The target is a bacterial PBS lyase.

Target sequence: MPKLFSDRTKPAQCPFCRREILPPREIKGGQWFDFPGGYCACGAVFALDPTARNGGAVLLQAMLMACKGDMERVLGLSLETDYEEGHVHKYNDRTHQVEPQAFGTLYFIRLREEREAGEGDN

Starting minibinder sequence: MSAKARKYIKRAIELLEYIKANGSRPSEVEHQMMVDALAKALGPGKAGRDARRRMEEIGTSPKRLIAHLKTLLQ

Backbone model:
């Protein structure tokens, strides 16, 4: 992709549905979540690890976001069967671009709705 | 111990093992939320109070939390 994206302006995309995401923003809920994040139209949530050294904490935040802040619901999920995890590496949160020199990682969580829908409604 | 508490403890161990494998740890807030949820699942009695105290003393170390939680399953 040597076009405009060779200007280091390639947008971040959801790894599940490939839509462009909105820039991560502060997640409302006081100060108990300090990692910025957001939501994708496909149902995924995401959070930013700006240094790639907070992956466990950022992943847990993303799971809480997916579960609407309910840690009991998070603890009710199976790590391998109830959700998918994806990543976008080399993310620059100042430009909202994927670039070779960036250190940020976006952690994506998408719940499998098997518990609520039974078999994926439709 | 209730089936719910057992399930939550097992899931907490799985999450903490993932976090440990990534060389990370839960934030202080996430730790406290996990402590609160596990203590609630264990109930308002001595088991829940002791578990809360122990996990708060341990702090955010995934290895030490995992070890403690495994003792609760025995």
């Amino acid at each position: 992709m040597p076009k405009l994206f060779s200007d280091r302006t390639k947008p971040a995309q959801c790894p599940f549905c490939r839509r462009e995401i909105l820039p991560p923003r502060e997640i409302k809920g006081g100060q108990w979540f300090d990692f910025p994040g957001g939501y994708c139209a496909c149902g995924a949530v995401f959070a930013l690890d700006p240094t790639a050294r907070n992956g466990g904490a950022v992943l847990l935040q993303a799971m809480l976001m997916a579960c609407k802040g309910d840690m009991e619901r998070v603890l009710g999920l199976s790590l391998e069967t109830d959700y998918e995890e994806g990543h976008v590496h080399k993310y620059n949160d100042r430009t909202h671009q994927v670039e070779p020199q960036a250190f940020g990682t976006l952690y994506f969580i998408r719940l499998r709705e098997e518990r609520e829908a039974g078999e994926g409604d439709n | 111990m209730s089936a719910k508490a057992r399930k939550y403890i097992k899931r907490a161990i799985e999450l903490l093992e993932y976090i440990k494998a990534n060389g990370s740890r839960p934030s202080e807030v996430e730790h406290q939320m996990m402590v609160d949820a596990l203590a609630k699942a264990l109930g308002p009695g001595k088991a829940g109070r002791d578990a809360r105290r122990r996990m708060e003393e341990i702090g955010t170390s995934p290895k030490r939390l995992i070890a403690h939680l495994k003792t609760l399953l025995q």

All structures and binding outcomes described here are computed predictions, not measurements.

## Candidate 1: position 11

The change is binder Arg11 to Lys. In helix 1, the arginine rests against target Leu75 and hydrogen bonds to the Leu77 backbone. Predicted binding is stronger, and this becomes the working design. Lysine keeps both contacts and adds a hydrogen bond to target Tyr83, which probably outweighs a lost contact between binder Leu15 and target Met63.

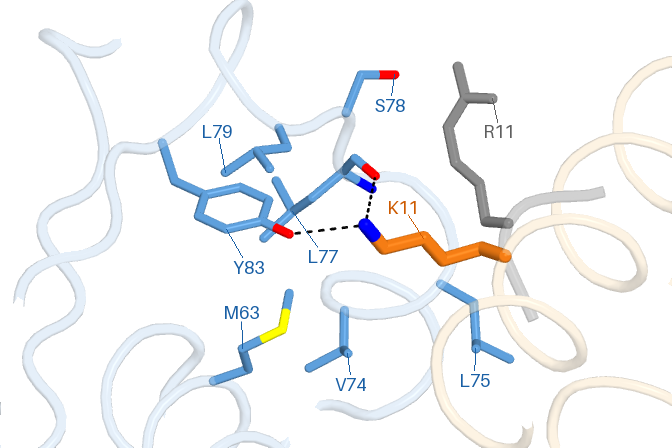
Arg11 to Lys near target Leu75, Leu77 and Tyr83, with the old side chain gray, the new one orange and target residues blue. Dashes in these pictures mark polar contacts in a single prediction; the text counts only contacts that most of the models share.

## Candidate 2: positions 8 and 22

Helix 1 takes two changes, Tyr8 to Asn and Asn22 to Asp. The tyrosine lies against target Glu72, Leu75 and Gly76, while Asn22 only grazes target Arg53, Gly55 and Gly56. The predicted effect is positive, and both changes carry forward.

Asn8 touches target Leu75 and hydrogen bonds to its backbone. Asp22 settles against target Arg53, Asn54 and Gly55, bonding to the backbone of Gly55 and Gly56. These glycines begin a helix, where exposed amide groups generally suit a negative side chain, although this pair alone cannot assign the credit.

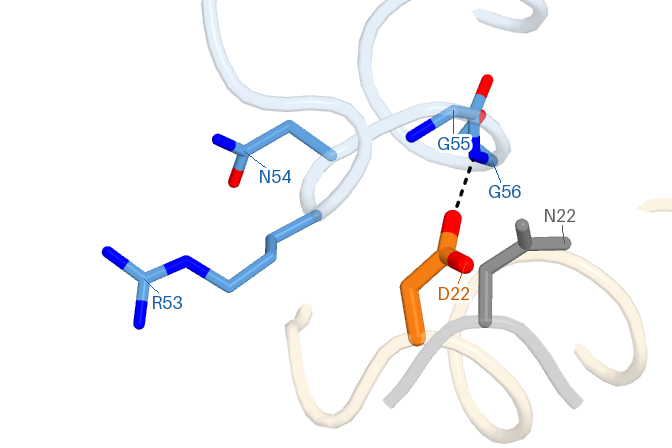
Asn22 to Asp beside target Arg53, Asn54, Gly55 and Gly56.

## Candidate 3: positions 11 and 33

Lys11 to Arg comes with Met33 to Leu. The lysine contacts target Leu75 and Tyr83, and the methionine, in helix 2, meets target Trp32 and Met71. Predicted binding weakens, so neither is kept. Arg11 retains the lysine's contacts and bonds to the target's Leu77 backbone, but the shorter Leu33 loses Trp32. Given candidate 1, either change may contribute.

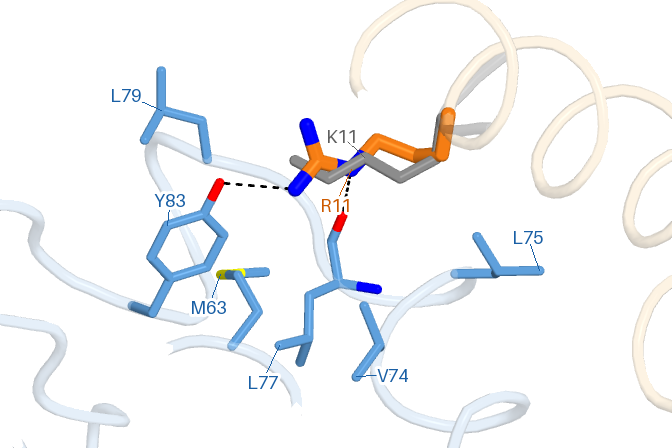
Lys11 to Arg near target Leu75, Leu77 and Tyr83.

## Candidate 4: position 18

Tyr18 to Trp enlarges a helix 1 residue that leans on target Leu59. Predicted binding is much weaker, and tyrosine stays. The tryptophan meets target Lys90 and Pro100 instead, suggesting that its double ring fits the original site poorly and the binder shifts.

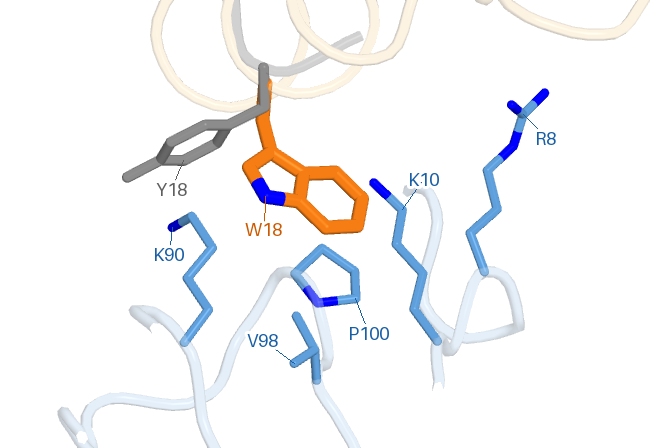
Tyr18 to Trp near target Lys90 and Pro100, with the old binder overlaid on the new pose.

## Candidate 5: positions 12 and 22

Here Ala12 to Tyr joins Asp22 to Gln. The alanine hardly reaches target Leu75, while the aspartate bonds to target Gly55 and Gly56. The predicted effect is strongly negative, and both are dropped. Tyr12 adds no real contact, and Gln22 touches only Gly55, without either hydrogen bond. Binder Ile19 also loses target Leu60, and new contacts elsewhere apparently fail to compensate.

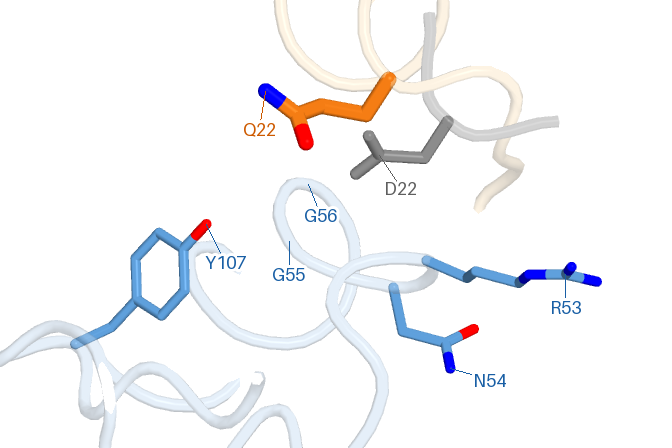
Asp22 to Gln beside target Arg53, Gly55 and Gly56.

## Candidate 6: positions 15 and 22

The changes are Leu15 to Glu and Asp22 to Asn. The leucine sits loosely near target Leu59, Leu60, Val74 and Leu75, and the aspartate caps the target helix at Gly55. Predicted binding falls sharply, leaving the working design as it is. The binder cannot be placed reliably, so new contacts are unknown. Adding charge near hydrophobic residues and removing it from the cap could both be costly.

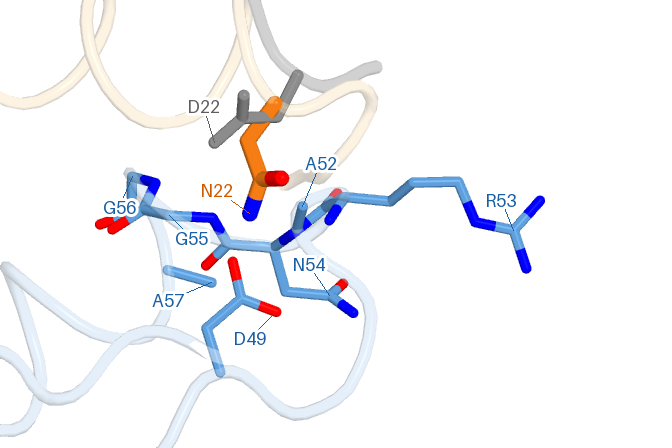
Asp22 to Asn, overlaid on the earlier pose near target Arg53, Gly55 and Gly56.

## Candidate 7: position 8

Asn8 to Tyr restores the starting residue where asparagine bonds to the backbone of target Leu75. Predicted binding is about the same, and Asn8 remains. Tyrosine trades that bond for broader contact with target Glu72, Leu75 and Gly76. This separates the changes of candidate 2 and points to Asp22 as the source of that gain.

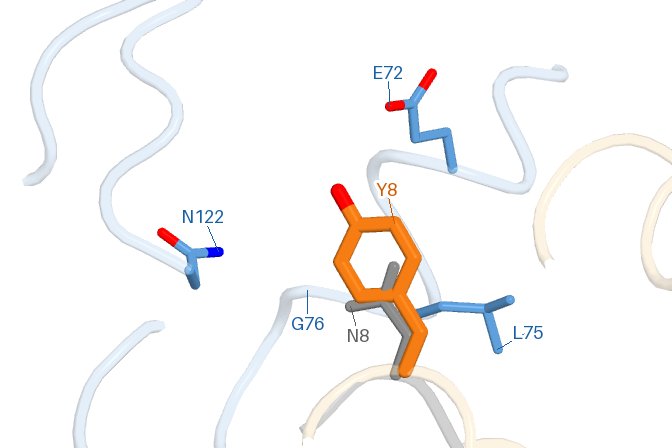
Asn8 to Tyr near target Glu72, Leu75 and Gly76.

## Candidate 8: position 27

Ser27 to Ala removes a hydroxyl from a binder loop residue that just brushes target Asp34. The predicted effect is neutral, so serine stays. Alanine only skims target Trp32, and the position seems peripheral.

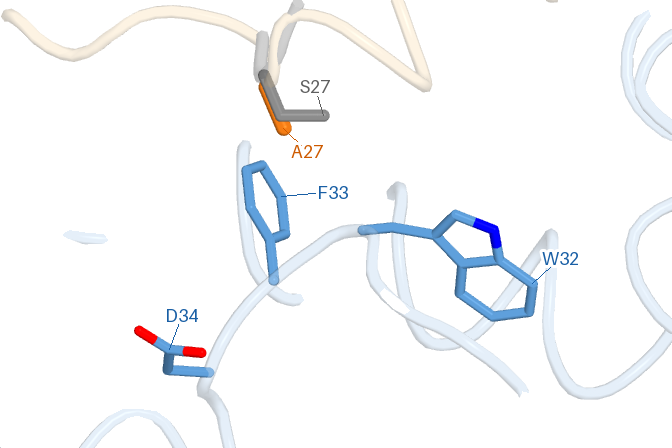
Ser27 to Ala near target Trp32, Phe33 and Asp34.

## Candidate 9: positions 22 and 33

This candidate combines Asp22 to Asn with Met33 to Phe. The aspartate bonds to target Gly55 and Gly56, and the methionine spans target Trp32 and Met71. Binding is predicted to be far weaker, and the pair is set aside. Phe33 keeps both partners, whereas Asn22 loses both hydrogen bonds. The missing cap is the likelier cause, though the rigid ring may also matter.

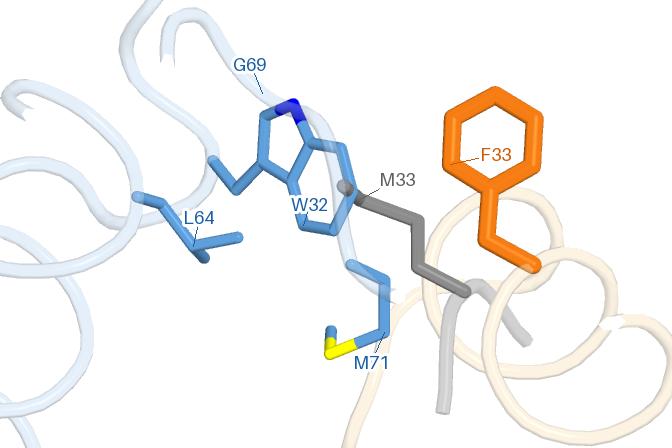
Met33 to Phe among target Trp32, Leu64 and Met71.

## Candidate 10: positions 12 and 34

Ala12 to Tyr is paired with Met34 to Phe. The alanine lies at the edge of target Leu75, and the methionine, in helix 2, touches target Met71. A large negative effect is predicted, so neither carries forward. Tyr12 remains marginal, while Phe34 adds target Leu60 and Leu75, and binder Ile19 loses Leu60. Crowding is possible, but the contacts do not clearly explain the result.

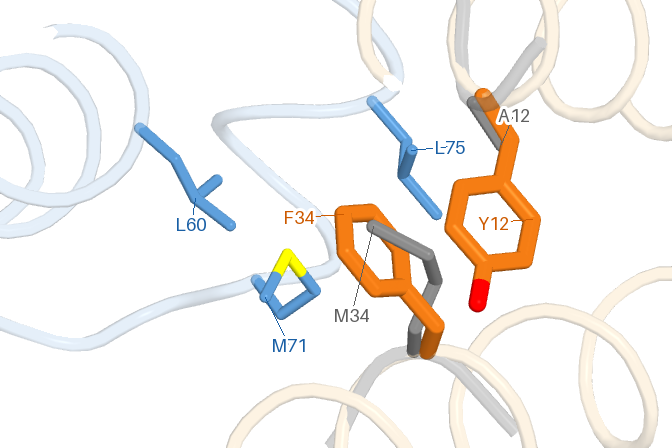
Met34 to Phe and Ala12 to Tyr with target Leu60, Met71 and Leu75.

## Candidate 11: positions 18 and 22

Tyr18 to Lys replaces the ring on target Leu59, and Asp22 to His replaces the cap on target Gly55 and Gly56. Predicted binding hardly moves, and the working design stands. Lys18 keeps Leu59 and forms a salt bridge with target Glu85. His22 retains the bond to Gly56, and binder Ile19 gains target Ala57. The new charge pair may offset a less complete cap.

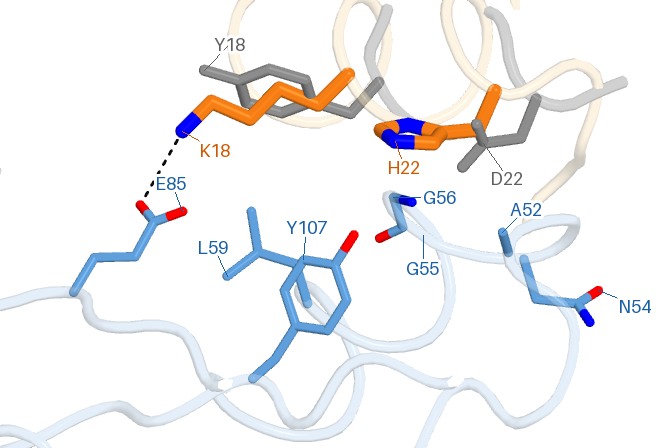
Asp22 to His and Tyr18 to Lys with target Gly55, Gly56, Leu59 and Glu85.

## Candidate 12: positions 11 and 14

Lys11 to Gln accompanies Glu14 to Asp. The lysine touches target Leu75 and bonds to Tyr83, which the glutamate scarcely reaches. Predicted binding is much weaker, and both are discarded. No dependable arrangement of the complex emerges. Losing the lysine's reach and charge is a plausible cause, but Asp14 cannot be excluded.

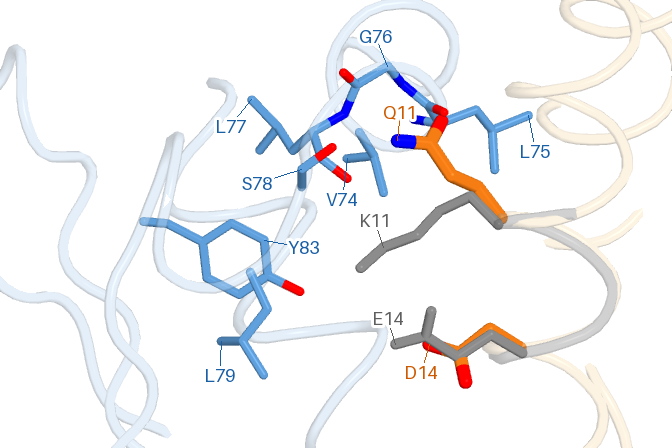
Lys11 to Gln and Glu14 to Asp, overlaid on the earlier pose near target Leu75, Leu77 and Tyr83.

## Candidate 13: positions 19 and 40

Next come Ile19 to Thr and Lys40 to Arg. The isoleucine covers target Gly56 and Leu60, and the lysine, in helix 2, forms a salt bridge with target Glu72. The predicted effect is strongly negative, and neither is retained. The binder's placement is too uncertain to read contacts. Since arginine preserves the charge, suspicion falls on the smaller, more polar threonine.

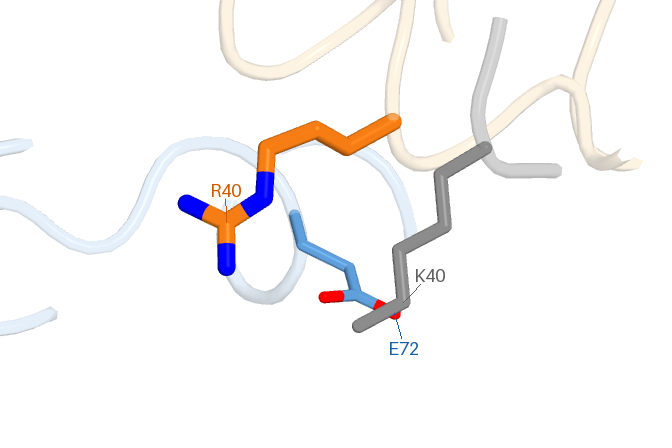
Lys40 to Arg, overlaid on the earlier pose beside target Glu72.

## Candidate 14: positions 18 and 19

Tyr18 to Arg and Ile19 to Met alter neighbors in helix 1. The tyrosine contacts target Leu59, and the isoleucine target Gly56 and Leu60. Predicted binding strengthens, and both enter the working design.

Arg18 keeps Leu59 and makes a salt bridge with target Glu85, while Met19 adds target Ala57 to the isoleucine's partners. Binder Ser24 now touches target Asn54 and bonds to the Ala57 backbone, and binder Lys11 rests against target Tyr83. Charge pairing and flexible hydrophobic packing probably help, though their shares are unresolved.

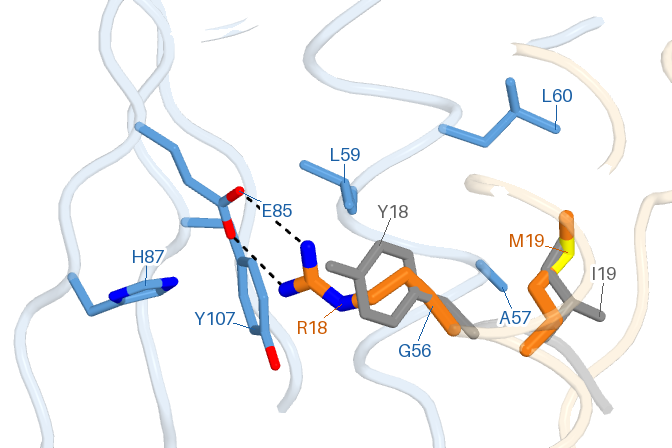
Ile19 to Met and Tyr18 to Arg with target Gly56, Ala57, Leu59, Leu60 and Glu85.

## Candidate 15: positions 24 and 33

Ser24 to Tyr comes with Met33 to Tyr. The loop serine engages target Asn54 and Ala57, and the methionine now touches target Trp32, Leu64 and Met71. Predicted binding drops steeply, so both are rejected. Tyr24 touches Ala57 without the hydrogen bond, and Tyr33 loses Leu64. Binder Met19 and Glu30 also lose contacts, suggesting that one or both rings disturb the surrounding fit.

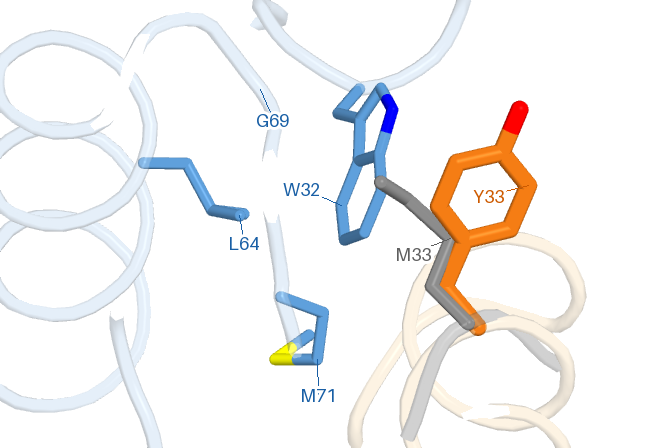
Met33 to Tyr among target Trp32, Leu64 and Met71.

## Candidate 16: position 40

Lys40 to Arg now appears alone, where lysine lies against target Glu72 and pairs with its charge. Predicted binding is essentially unchanged, and lysine stays. Arginine preserves the salt bridge, which seems sufficient. This further implicates Thr19 in candidate 13, although the working design differs.

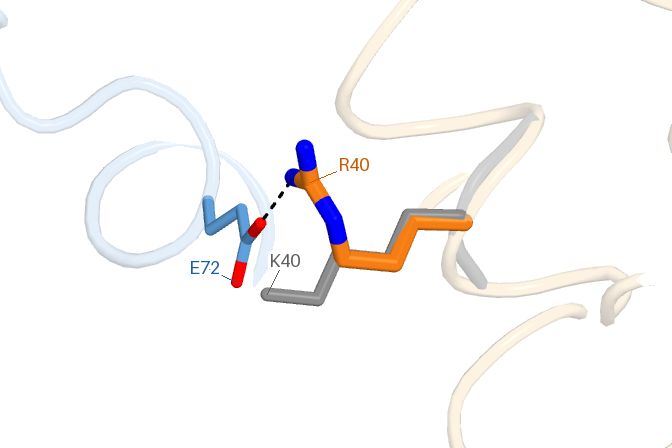
Lys40 to Arg beside target Glu72.

## Candidate 17: position 29

Val29 to Ser alters a helix 2 residue resting on target Gln31. The predicted effect is neutral, and valine is retained. Serine only grazes target Gln31 and Trp32, so the valine's contact probably contributes little.

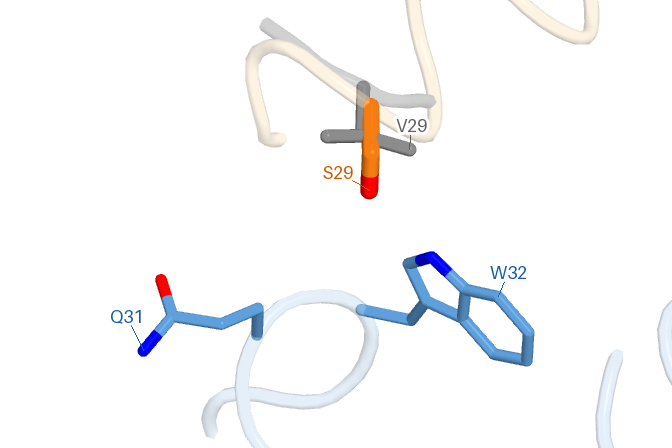
Val29 to Ser near target Gln31 and Trp32.

## Candidate 18: positions 7 and 30

The changes are Lys7 to Arg and Glu30 to Met. The lysine bonds to the backbone of target Gly76, and the glutamate lies along target Leu60 and Leu64. Predicted binding stays about level, and neither is adopted. Met30 adds target Trp32 and Gln61, but Arg7 loses the hydrogen bond and binder Met19 loses target Ala57. Gains and losses may cancel.

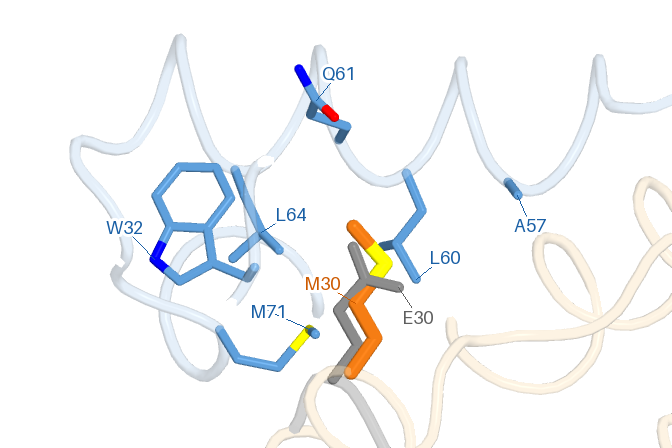
Glu30 to Met among target Trp32, Leu60, Gln61 and Leu64.

## The overall picture

The best design is candidate 14, with far stronger predicted binding than the start. It carries Tyr8 to Asn, Arg11 to Lys, Tyr18 to Arg, Ile19 to Met and Asn22 to Asp.

Final sequence: MSAKARKNIKKAIELLERMKADGSRPSEVEHQMMVDALAKALGPGKAGRDARRRMEEIGTSPKRLIAHLKTLLQ

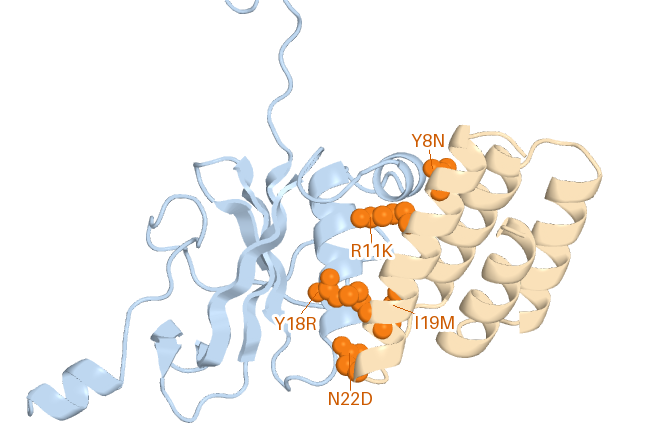
The final complex, with the target pale blue, the binder pale orange and side chains that differ from the start as orange spheres.

In binder helix 1, the predictions favor aspartate at 22 to cap target Gly55 and Gly56, and lysine at 11 to reach target Leu75, Leu77 and Tyr83. They also favor, as a pair, a long positive side chain at 18 facing target Glu85 and a flexible hydrophobic one at 19 over target Ala57 and Leu60.

Beyond that helix, the favored design keeps a small hydrogen-bonding serine at 24, methionine at 33 against target Trp32, Leu64 and Met71, and a positive charge at 40 for target Glu72. Binder positions 8, 27 and 29 tolerate the alternatives tried.

The predictions argue against tryptophan at 18. With less certainty, because the changes come in pairs, they also disfavor aromatic rings at 12, 24, 33 and 34, neutral amides at 11 and 22, and charged or polar replacements at 15 and 19.